# Tuning an antibody interface against aq_532

The target is aq_532, an uncharacterized protein from Aquifex aeolicus. The site considered here is a helical surface with a mixture of charged, polar and hydrophobic side chains.

Target sequence: SDYLLRAESLFSQLKDANAKEETPYLYGKVKGYYEAIKLYAVEYKEDRIKTLFTLMSKNTKKAVRGAYTEREPLTELITFEPRVYFEEYCDGIMDECFYEKHYEKEKFIELVDYFSLKRRVEFLRNHEGKYCAPFDFGMAEALFNAVSLELMQEKPDEKVLIALREKLEPILVMAEEKLRYAMKKELPCYRNRLSEHIGYWKP

The binder is an antibody Fv, made of heavy-chain (HC) and light-chain (LC) variable domains.

Starting design: VH: QVTLKESGPTLVKPTQTLTLTCTFSGFSLSTFGMGVAWIRQPPGKALEWLAHIYWDDEKDYYPALKNRLTITKDTSKNQVVLTMTNMDPVDTATYYCARIEGYYDSYGPFDYWGQGTLVTVSS VL: EIVLTQSPDFQSVTPKEKVTITCRASQSIGTYIHWYQQKPDQYPKLLIKYASESISGVPSRFSGSGSGTDFTLTINSLEAEDAATYYCQQSYSWPYTFGQGTKVEIK

A model of the two together, with the target as the first chain:
């Protein structure tokens, strides 16, 4: 498809701009979207490829611009917010009613352990993951966004969800290990940025 | 089926503010990735990009004109509005609105254009 | 800002002959160049995107090539309706810029 070739061209542009060195968080994010696009290309799902390409293109622009302006903002985090409902169960003998909590698409949420993924990505995002593990955090964030987007589909594809999860987990673990080490050793990425961001993040 | 149409005054006096409205159909700026741009063309001269706006309200302006331009959108009306202050005779041009290729691409071309509206700035 | 220089500014060409228009960028822009056709008193129409990618509804006689700094639009066999001004446009870096245009007329 035209989109896979265009995606490859965008990635090459990042290399030309030295984005890996200059904007490593955004570079990682673009790389994560590129990997997700390749997974969808195997399944020939053009509409999902188009959505991921849009995100990849937007982040590529910011990475290239950021390399020029020495700026690297956090970009989109896409979360799936499943509808919650309760099933009532009444015990006629005891004349009591109990409620059981359920989520829409519960099977798929459990398949990828979605709520755990969400908490882990949000932790990195809120605790200097961009500075202490920029490439791994960026890539993990993009793959997490791809998981969220798949869960938002009317009929999520189990094979794609498993493949995305398998790519995401080792990258997420690496980002978490880098952050944990930085926190333990009080590295400048964590210590200096935390001090600089407290007022910024407390509106 | 995608269409865009520019509307607004065709004659403006120097120093006045120009407001142009782009009304479009066949797509929506509520759709993930969509964007609309304004481009102008002085008579007999090359095309000049002015500004663009995306579905998520991200905006960019031609740097030399940034202090004079404001771009906004009304997603429910399928409209994008360009405001340009302190008009001068050198701003006489045909003003076009255009869709940025059907899916958001910061590096994408302009695939559908309006017919354009000639704005003359004269005392 | 990136300057695009087209060549030639003007061509008068016999029908059915090949037309070649070049666009040179002031810096490398990869394949982020697009070509438009603008007939008199009309809005521009997209012909070629990303240097060489075709557009649905555009006749196959139009093709594009190049990467880096040198790009070419080719009309393999000129038809009467192809008399127009042609513009290249880069989307590599803000601000977006257009070439000065190449006017093609039927001899």
């Amino acid at each position: 498809s035209d989109y896979l070739l265009r995606a490859e061209s965008l990635f090459s542009q990042l290399k030309d701009a030295n984005a890996k060195e200059e904007t490593p968080y955004l570079y990682g994010k673009v790389k994560g979207y590129y990997e997700a696009i390749k997974l969808y290309a195997v399944e020939y799902k053009e509409d999902r490829i188009k959505t991921l390409f849009t995100l990849m293109s937007k982040n590529t622009k910011k990475a290239v611009r950021g390399a020029y302006t020495e700026r690297e903002p956090l970009t989109e985090l896409i979360t799936f917010e499943p509808r919650v409902y309760f099933e009532e169960y009444c015990d006629g003998i005891m004349d009591e009613c109990f409620y059981e909590k359920h989520y829409e698409k519960e099977k798929f949420i459990e398949l990828v352990d979605y709520f755990s993924l969400k908490r882990r990505v949000e932790f990195l995002r809120n605790h200097e993951g961009k500075y202490c593990a920029p490439f791994d955090f960026g890539m993990a964030e993009a793959l997490f966004n791809a998981v969220s987007l798949e869960l938002m589909q009317e009929k999520p594809d189990e094979k794609v969800l498993i493949a995305l999860r398998e790519k995401l987990e080792p990258i997420l673990v690496m980002a978490e290990e880098k952050l944990r080490y930085a926190m333990k050793k009080e590295l400048p990425c964590y210590r200096n940025r935390l001090s600089e961001h407290i007022g910024y993040w407390k509106p | 089926q995608v269409t865009l149409k520019e509307s607004g005054p065709t004659l403006v006096k120097p120093t006045q503010t120009l407001t142009l409205t782009c009304t479009f159909s066949g797509f929506s700026l509520s759709t993930f990735g969509m964007g609309v741009a304004w481009i102008r063309q002085p008579p007999g001269k090359a095309l000049e990009w002015l500004a663009h706006i995306y579905w998520d309200d991200e905006k960019d302006y031609y740097p030399a004109l940034k202090n004079r331009l404001t771009i906004t959108k009304d997603t429910s009306k399928n409209q994008v509005v360009l405001t340009m202050t302190n008009m001068d005779p050198v701003d006489t041009a045909t003003y076009y609105c255009a869709r940025i290729e059907g899916y958001y691409d910061s590096y994408g071309p302009f695939d559908y254009w309006g017919q354009g509206t000639l704005v003359t700035v004269s005392s | 800002e990136i300057v695009l220089t087209q060549s030639p500014d003007f061509q008068s060409v016999t029908p059915k002959e090949k037309v070649t228009i070049t666009c040179r960028a002031s810096q490398s822009i990869g394949t982020y160049i697009h070509w438009y056709q603008q007939k008199p008193d009309q809005y521009p129409k997209l012909l070629i995107k990303y240097a060489s990618e075709s557009i649905s509804g555009v006749p196959s006689r139009f093709s594009g090539s190049g990467s880096g700094t040198d790009f070419t639009l080719t009309i393999n066999s000129l038809e009467a309706e192809d008399a127009a001004t042609y513009y290249c446009q880069q989307s590599y870096s803000w601000p977006y810029t257009f070439g000065q245009g190449t006017k093609v007329e039927i001899k």

Binder residues carry an HC or LC label and are numbered sequentially along each chain, not by an antibody convention. All structures and binding outcomes here are computed predictions, not measurements. The starting design has no reliably predicted position on the target.

## Mutant 1

HC Tyr107→Ser in CDR-H3, LC Gly30→Ser in CDR-L1 and LC Ser91→Tyr in CDR-L3 together fare just as poorly in silico as the start. Neither design docks convincingly, so there are no contacts to compare, and the starting sequence stays.

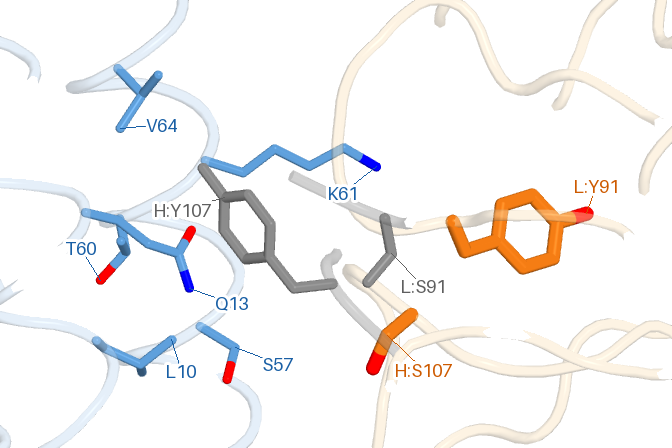
HC Tyr107→Ser and LC Ser91→Tyr near target Gln13, Ser57 and Lys61, with old side chains gray, new ones orange and target residues blue. In every panel, a dashed line is a polar contact in that particular model; the text goes by what most predictions agree on, which may be fewer bonds.

## Mutant 2

With HC Glu58→Asp in CDR-H2 and HC Tyr107→Gln in CDR-H3, the modelled interaction gets far stronger. A well-defined complex appears, in which HC Asp58 forms salt bridges with target Lys61 and Arg65 and rests against Lys62. HC Gln107 hydrogen-bonds to target Gln13.

Aspartate has glutamate's charge on a side chain one methylene shorter, which may suit the geometry of this basic patch. Removing the bulky tyrosine could also help, and the two effects cannot be separated here. Both mutations are carried forward.

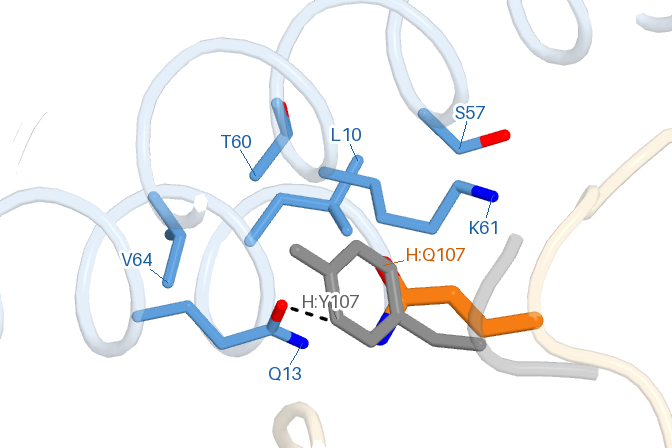
HC Tyr107→Gln beside target Leu10, Gln13, Ser57 and Lys61.

## Mutant 3

Combining HC Thr31→Arg in CDR-H1 with HC Asp58→Glu and HC Gln107→Ser gives a mutant that greatly underperforms the best design so far in silico. The antibody's placement becomes uncertain again. HC Thr31 had no lasting contact to lose, whereas HC Asp58 held salt bridges and HC Gln107 a hydrogen bond. Disturbing those is a plausible cause, though the added positive charge may contribute. All three mutations are dropped.

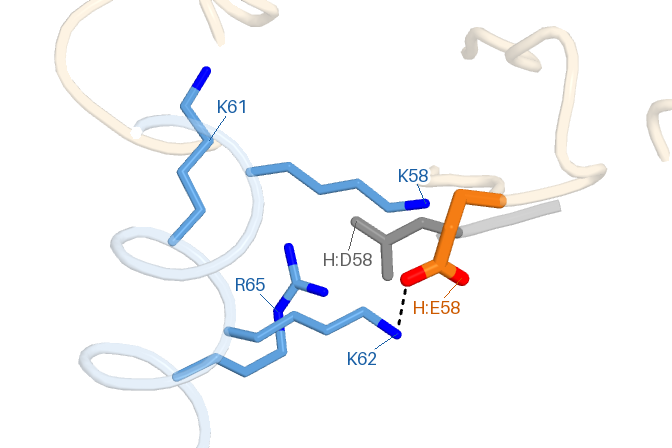
HC Asp58→Glu with target Lys58, Lys61, Lys62 and Arg65.

## Mutant 4

HC His52→Tyr in CDR-H2 now accompanies HC Asp58→Glu and HC Gln107→Ser, and the modelled interaction gets much weaker. No dependable complex emerges, and the set is discarded. HC His52 had hydrogen-bonded to target Lys61, and a larger ring may not fit there. Every design with HC Glu58 has so far lacked a clear pose, which suggests a preference for the shorter acid, although that mutation has not been tested alone.

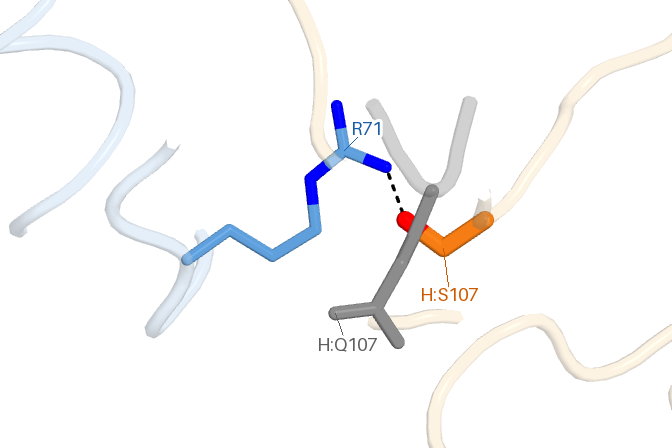
HC Gln107→Ser near target Arg71, with the previous binder superimposed on the mutant's pose.

## Mutant 5

On its own, HC Phe32→Thr in CDR-H1 underperforms in silico by a wide margin. The phenylalanine ring lies across target Thr51, Thr54 and Leu55, and with threonine the antibody has no settled position. A small polar side chain probably cannot cover the methyl groups and leucine on this stretch of helix. HC Phe32 is retained.

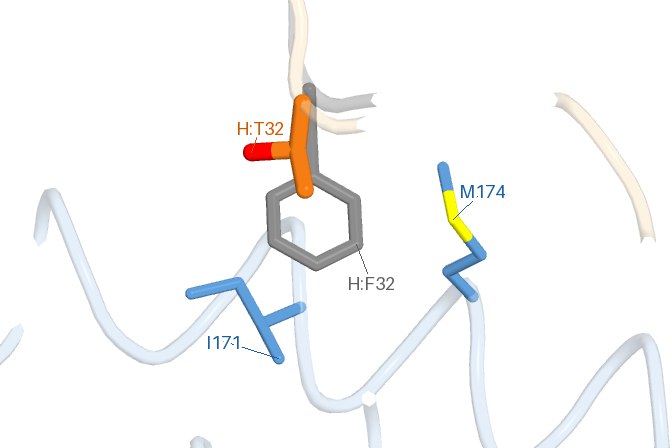
HC Phe32→Thr near target Ile171 and Met174, with the previous binder overlaid on the mutant's pose.

## Mutant 6

HC Asp105→His in CDR-H3 makes the modelled interaction far weaker. The aspartate forms a salt bridge with target Arg6 and sits against Phe53, while the histidine version yields no trustworthy pose. Histidine is larger and mostly neutral, so losing the charge pair is the likely explanation. HC Asp105 stays.

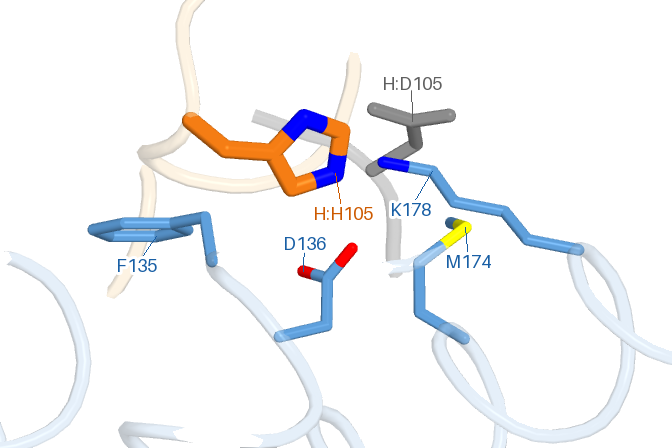
HC Asp105→His near target Phe135, Asp136, Met174 and Lys178, with the previous binder overlaid on the mutant's pose.

## Mutant 7

The pair HC Lys59→Glu in CDR-H2 and HC Gln107→Ser in CDR-H3 greatly outperforms the best design so far in silico, and both are adopted.

The direct contacts do not explain the gain. HC Lys59 had a backbone hydrogen bond to target Arg65, which the glutamate only grazes. HC Ser107 gives up the bond to target Gln13 and just brushes Lys61. That lysine changes partners, gaining hydrogen bonds with HC Tyr54 and LC Tyr96 while losing its hydrogen bond with HC His52 and its salt bridges with HC Asp58 and HC Asp60. Replacing a positive charge with a negative one near a basic surface may improve the overall electrostatics.

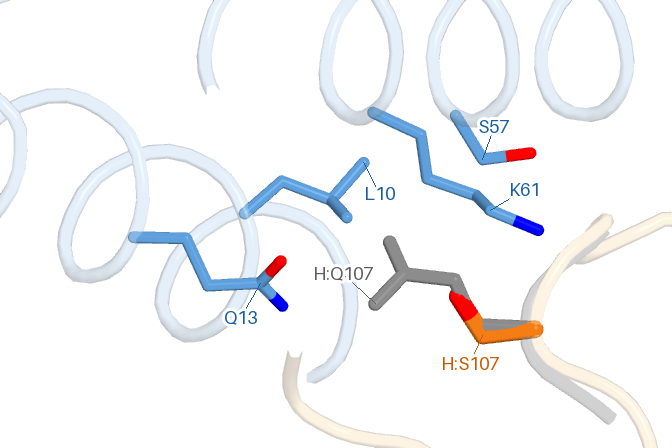
HC Gln107→Ser among target Leu10, Gln13, Ser57 and Lys61.

## Mutant 8

When HC Lys66→Glu in the framework joins LC Ser93→Thr in CDR-L3, the modelled interaction gets weaker. HC position 66 has no stable target contact in either form. LC Thr93 picks up a marginal contact with target Val64, and LC Trp94 settles against target Tyr68, neither of which accounts for the decline. Making the binder more negative evidently does not guarantee a gain. Neither mutation is kept.

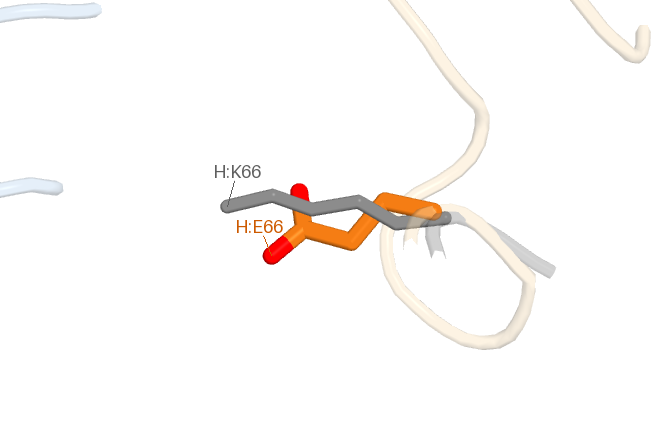
HC Lys66→Glu, with no target residue close enough to draw.

## Mutant 9

LC Tyr50→Glu in CDR-L2 severely underperforms in silico and is rejected. The tyrosine leans on target Arg6, and with glutamate the docking becomes unreliable. An acid near an arginine can look attractive, but Arg6 already has acidic partners such as HC Asp105. The ring may supply a broad packing surface that glutamate cannot replace.

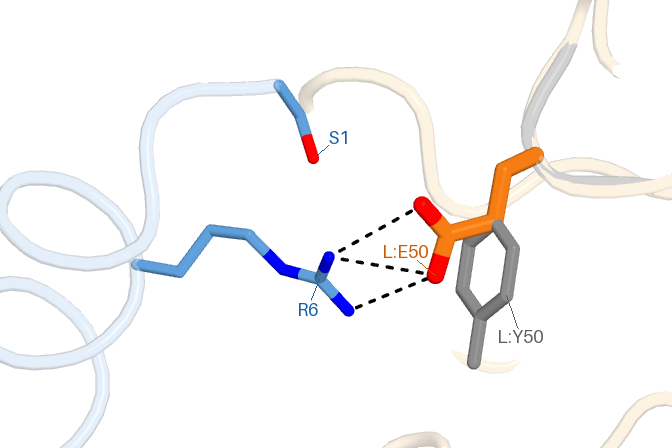
LC Tyr50→Glu near target Ser1 and Arg6, with the previous binder superimposed on the mutant's pose.

## Mutant 10

This mutant combines HC Met34→Val in CDR-H1, LC Ser28→Arg and LC Thr31→Asn in CDR-L1, and LC Trp94→Leu in CDR-L3. The modelled interaction gets stronger, so all four go forward.

None of these positions touches the target consistently, before or after, and HC Trp55 loses its packing against target Thr54. The contacts leave the improvement unexplained, although an indirect effect on loop shape is possible.

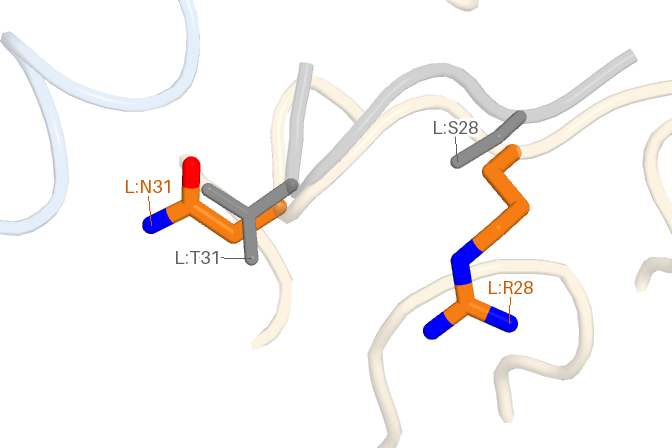
LC Ser28→Arg and LC Thr31→Asn, with no target residue near enough to show.

## Mutant 11

Together, HC Asp60→Trp in CDR-H2, HC Tyr103→Asn in CDR-H3, and LC Tyr50→Trp and LC Glu53→Tyr in CDR-L2 weaken the modelled interaction sharply. No credible pose remains, and the mutations are set aside.

Each replaced residue had a role. HC Asp60 formed a salt bridge with target Arg65. HC Tyr103 lay against target Lys50 and hydrogen-bonded to Thr51 and the Asp47 backbone. LC Tyr50 rested on target Arg6, and LC Glu53 paired with that arginine despite sitting near the like-charged Asp2. Any relief of that repulsion is probably outweighed by the losses, but no single mutation can be blamed.

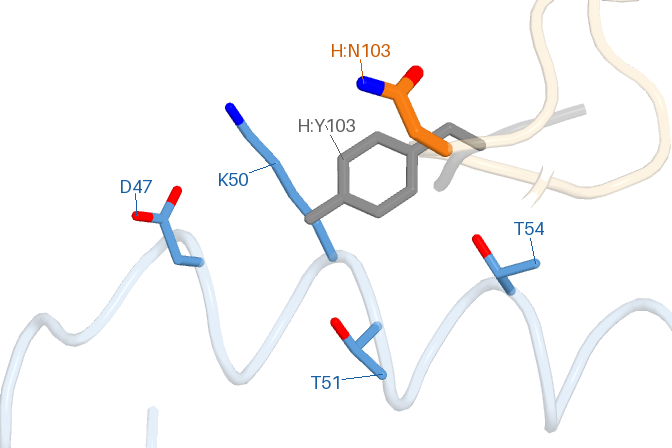
HC Tyr103→Asn beside target Asp47, Lys50, Thr51 and Thr54.

## Mutant 12

HC His52→Asp and HC Ser107→Met, with the reversions LC Arg28→Ser and LC Leu94→Trp, slightly outperform the best design so far in silico. All four are kept.

HC His52 and HC Ser107 had only skimmed target Lys61. Now HC Asp52 forms a salt bridge with it, and the long, flexible HC Met107 fits against target Gln13 and Lys61. LC Trp94 covers target Arg65, Tyr68 and Thr69, while LC Ser28 has no regular contact. Nearby, HC Ser106 gains a hydrogen bond to the target Thr54 backbone, and LC Tyr96 trades its hydrogen bond to target Lys61 for packing. The gain is small for so much new contact, perhaps because burying charges carries a cost.

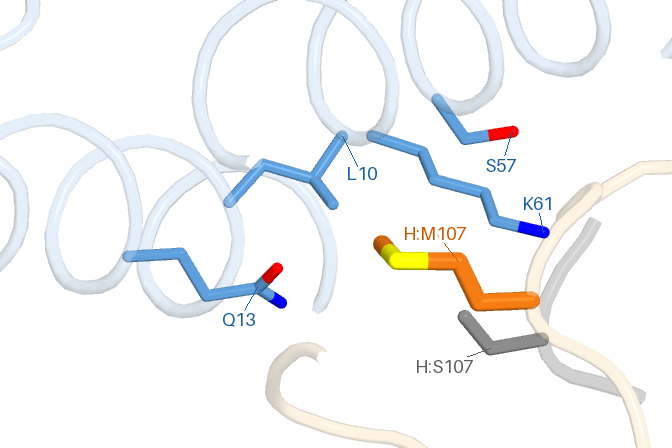
HC Ser107→Met with target Leu10, Gln13, Ser57 and Lys61.

## Mutant 13

With HC Ser106→Ala alone, in CDR-H3, the modelled interaction gets stronger. The serine hydroxyl had hydrogen-bonded to target Ser57 and the Thr54 backbone. Alanine loses those bonds but keeps the backbone hydrogen bond to Ser57 and the packing against Ser57 and Lys58. HC Tyr54 also loses its bond to target Lys61.

A hydroxyl must shed water to enter an interface, and its new bonds may not repay that cost here. A plain methyl group seems to suit this spot better, and HC Ala106 is carried forward.

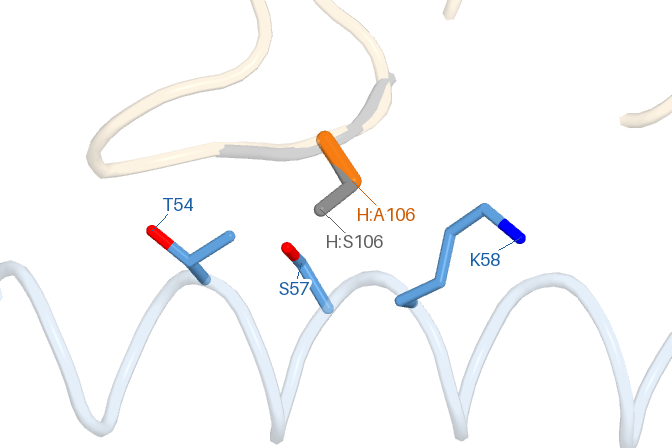
HC Ser106→Ala next to target Thr54, Ser57 and Lys58.

## Mutant 14

HC Tyr104→Gln in CDR-H3 underperforms in silico. The tyrosine nestles among target Arg6, Lys50 and Phe53 and hydrogen-bonds to Asp2 and the Tyr3 backbone. Glutamine still reaches Tyr3 and Lys50 and retains a backbone bond to Thr54, but it no longer engages Asp2, Arg6 or Phe53. Other contacts shift in both directions. A slim amide probably cannot span these helices as the ring does, so HC Tyr104 stays.

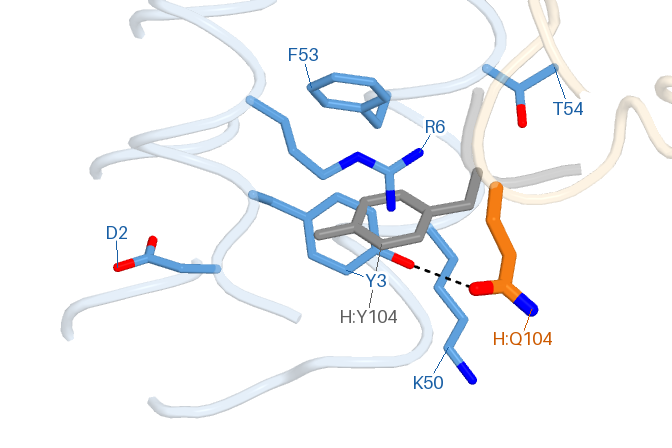
HC Tyr104→Gln among target Asp2, Tyr3, Arg6, Lys50, Phe53 and Thr54.

## Mutant 15

LC Tyr92→Ser and LC Trp94→Glu, both in CDR-L3, leave the modelled interaction essentially unchanged. LC Ser92 still hydrogen-bonds to target Gln13 but lacks the ring's packing against Ser12 and Gln13. LC Glu94 exchanges aromatic contact with target Arg65 and Tyr68 for salt bridges to Lys61 and Arg65. Meanwhile, HC Asp52 loses its bridge to target Lys61, suggesting that the acids compete. Gains and losses appear to cancel, and the mutations are not adopted.

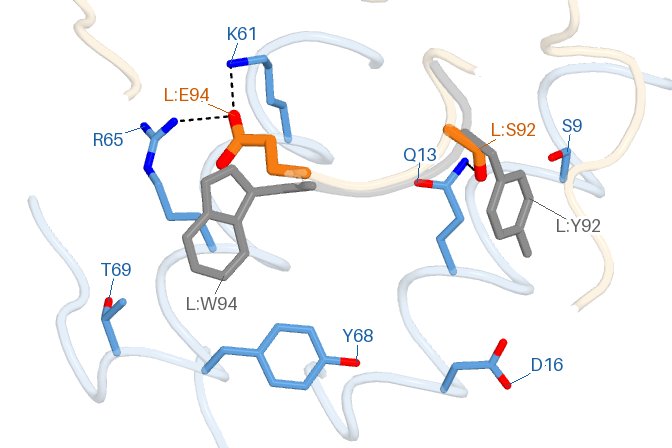
LC Tyr92→Ser and LC Trp94→Glu with target Gln13, Lys61, Arg65 and Tyr68.

## Mutant 16

After HC Ala106→Ser, LC Ser28→Arg and LC Trp94→Leu, the modelled interaction gets weaker. HC Ser106 adds hydrogen bonds to target Ser57 and the Lys58 backbone but loses packing against Ser57. LC Leu94 contacts target Lys61, whereas tryptophan covered Arg65 and Tyr68, and LC Arg28 finds no steady partner. The result agrees with the alanine preference in mutant 13, although the LC mutations may contribute. None is kept.

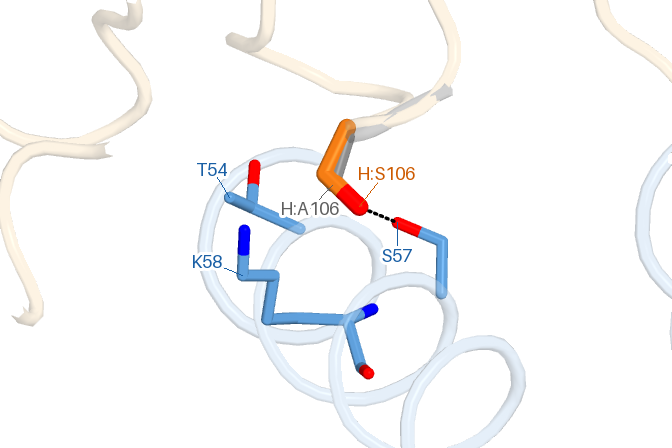
HC Ala106→Ser next to target Thr54, Ser57 and Lys58.

## The resulting design

Mutant 13 is the best design overall and far outperforms the start in silico, with a confidently predicted interface. It carries HC Met34→Val, HC His52→Asp, HC Glu58→Asp, HC Lys59→Glu, HC Ser106→Ala, HC Tyr107→Met and LC Thr31→Asn.

Final sequence: VH: QVTLKESGPTLVKPTQTLTLTCTFSGFSLSTFGVGVAWIRQPPGKALEWLADIYWDDDEDYYPALKNRLTITKDTSKNQVVLTMTNMDPVDTATYYCARIEGYYDAMGPFDYWGQGTLVTVSS VL: EIVLTQSPDFQSVTPKEKVTITCRASQSIGNYIHWYQQKPDQYPKLLIKYASESISGVPSRFSGSGSGTDFTLTINSLEAEDAATYYCQQSYSWPYTFGQGTKVEIK

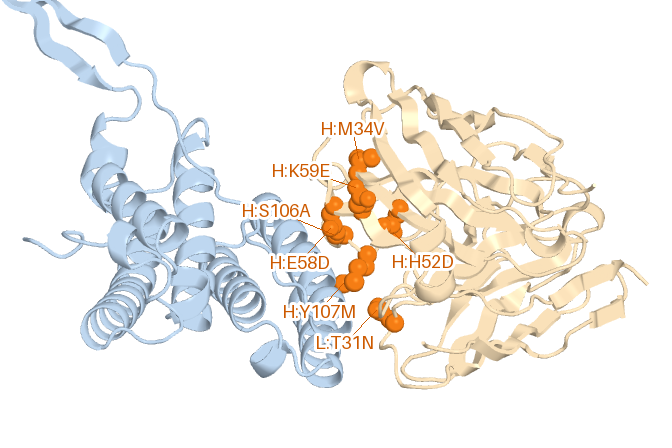
The whole final complex, with the target pale blue, the binder pale orange and side chains that differ from the start as orange spheres.

## What this target wants from a binder

The predictions favor well-placed acids facing the target's basic residues. Aspartates at HC 52, 56, 58 and 60 meet the patch formed by target Lys58, Lys61, Lys62 and Arg65, while HC Asp105 and LC Glu53 pair with target Arg6.

They also favor aromatic rings against the helices. Single mutations support HC Phe32, HC Tyr104 and LC Tyr50, although the last is not a steady contact in the final model. LC Tyr92 and LC Trp94 add packing but can be exchanged together for serine and glutamate with little predicted change. Beside target Ser57, a small nonpolar alanine is preferred at HC 106. HC Met107 fits between target Gln13 and Lys61, though its own contribution is not isolated.

The models argue against replacing the key rings with smaller polar residues, removing the charge at HC 105 and, less certainly, lengthening HC Asp58 to glutamate. They also caution against adding a hydrogen bond or salt bridge for its own sake, since it may displace an existing partner or fail to repay the cost of burial.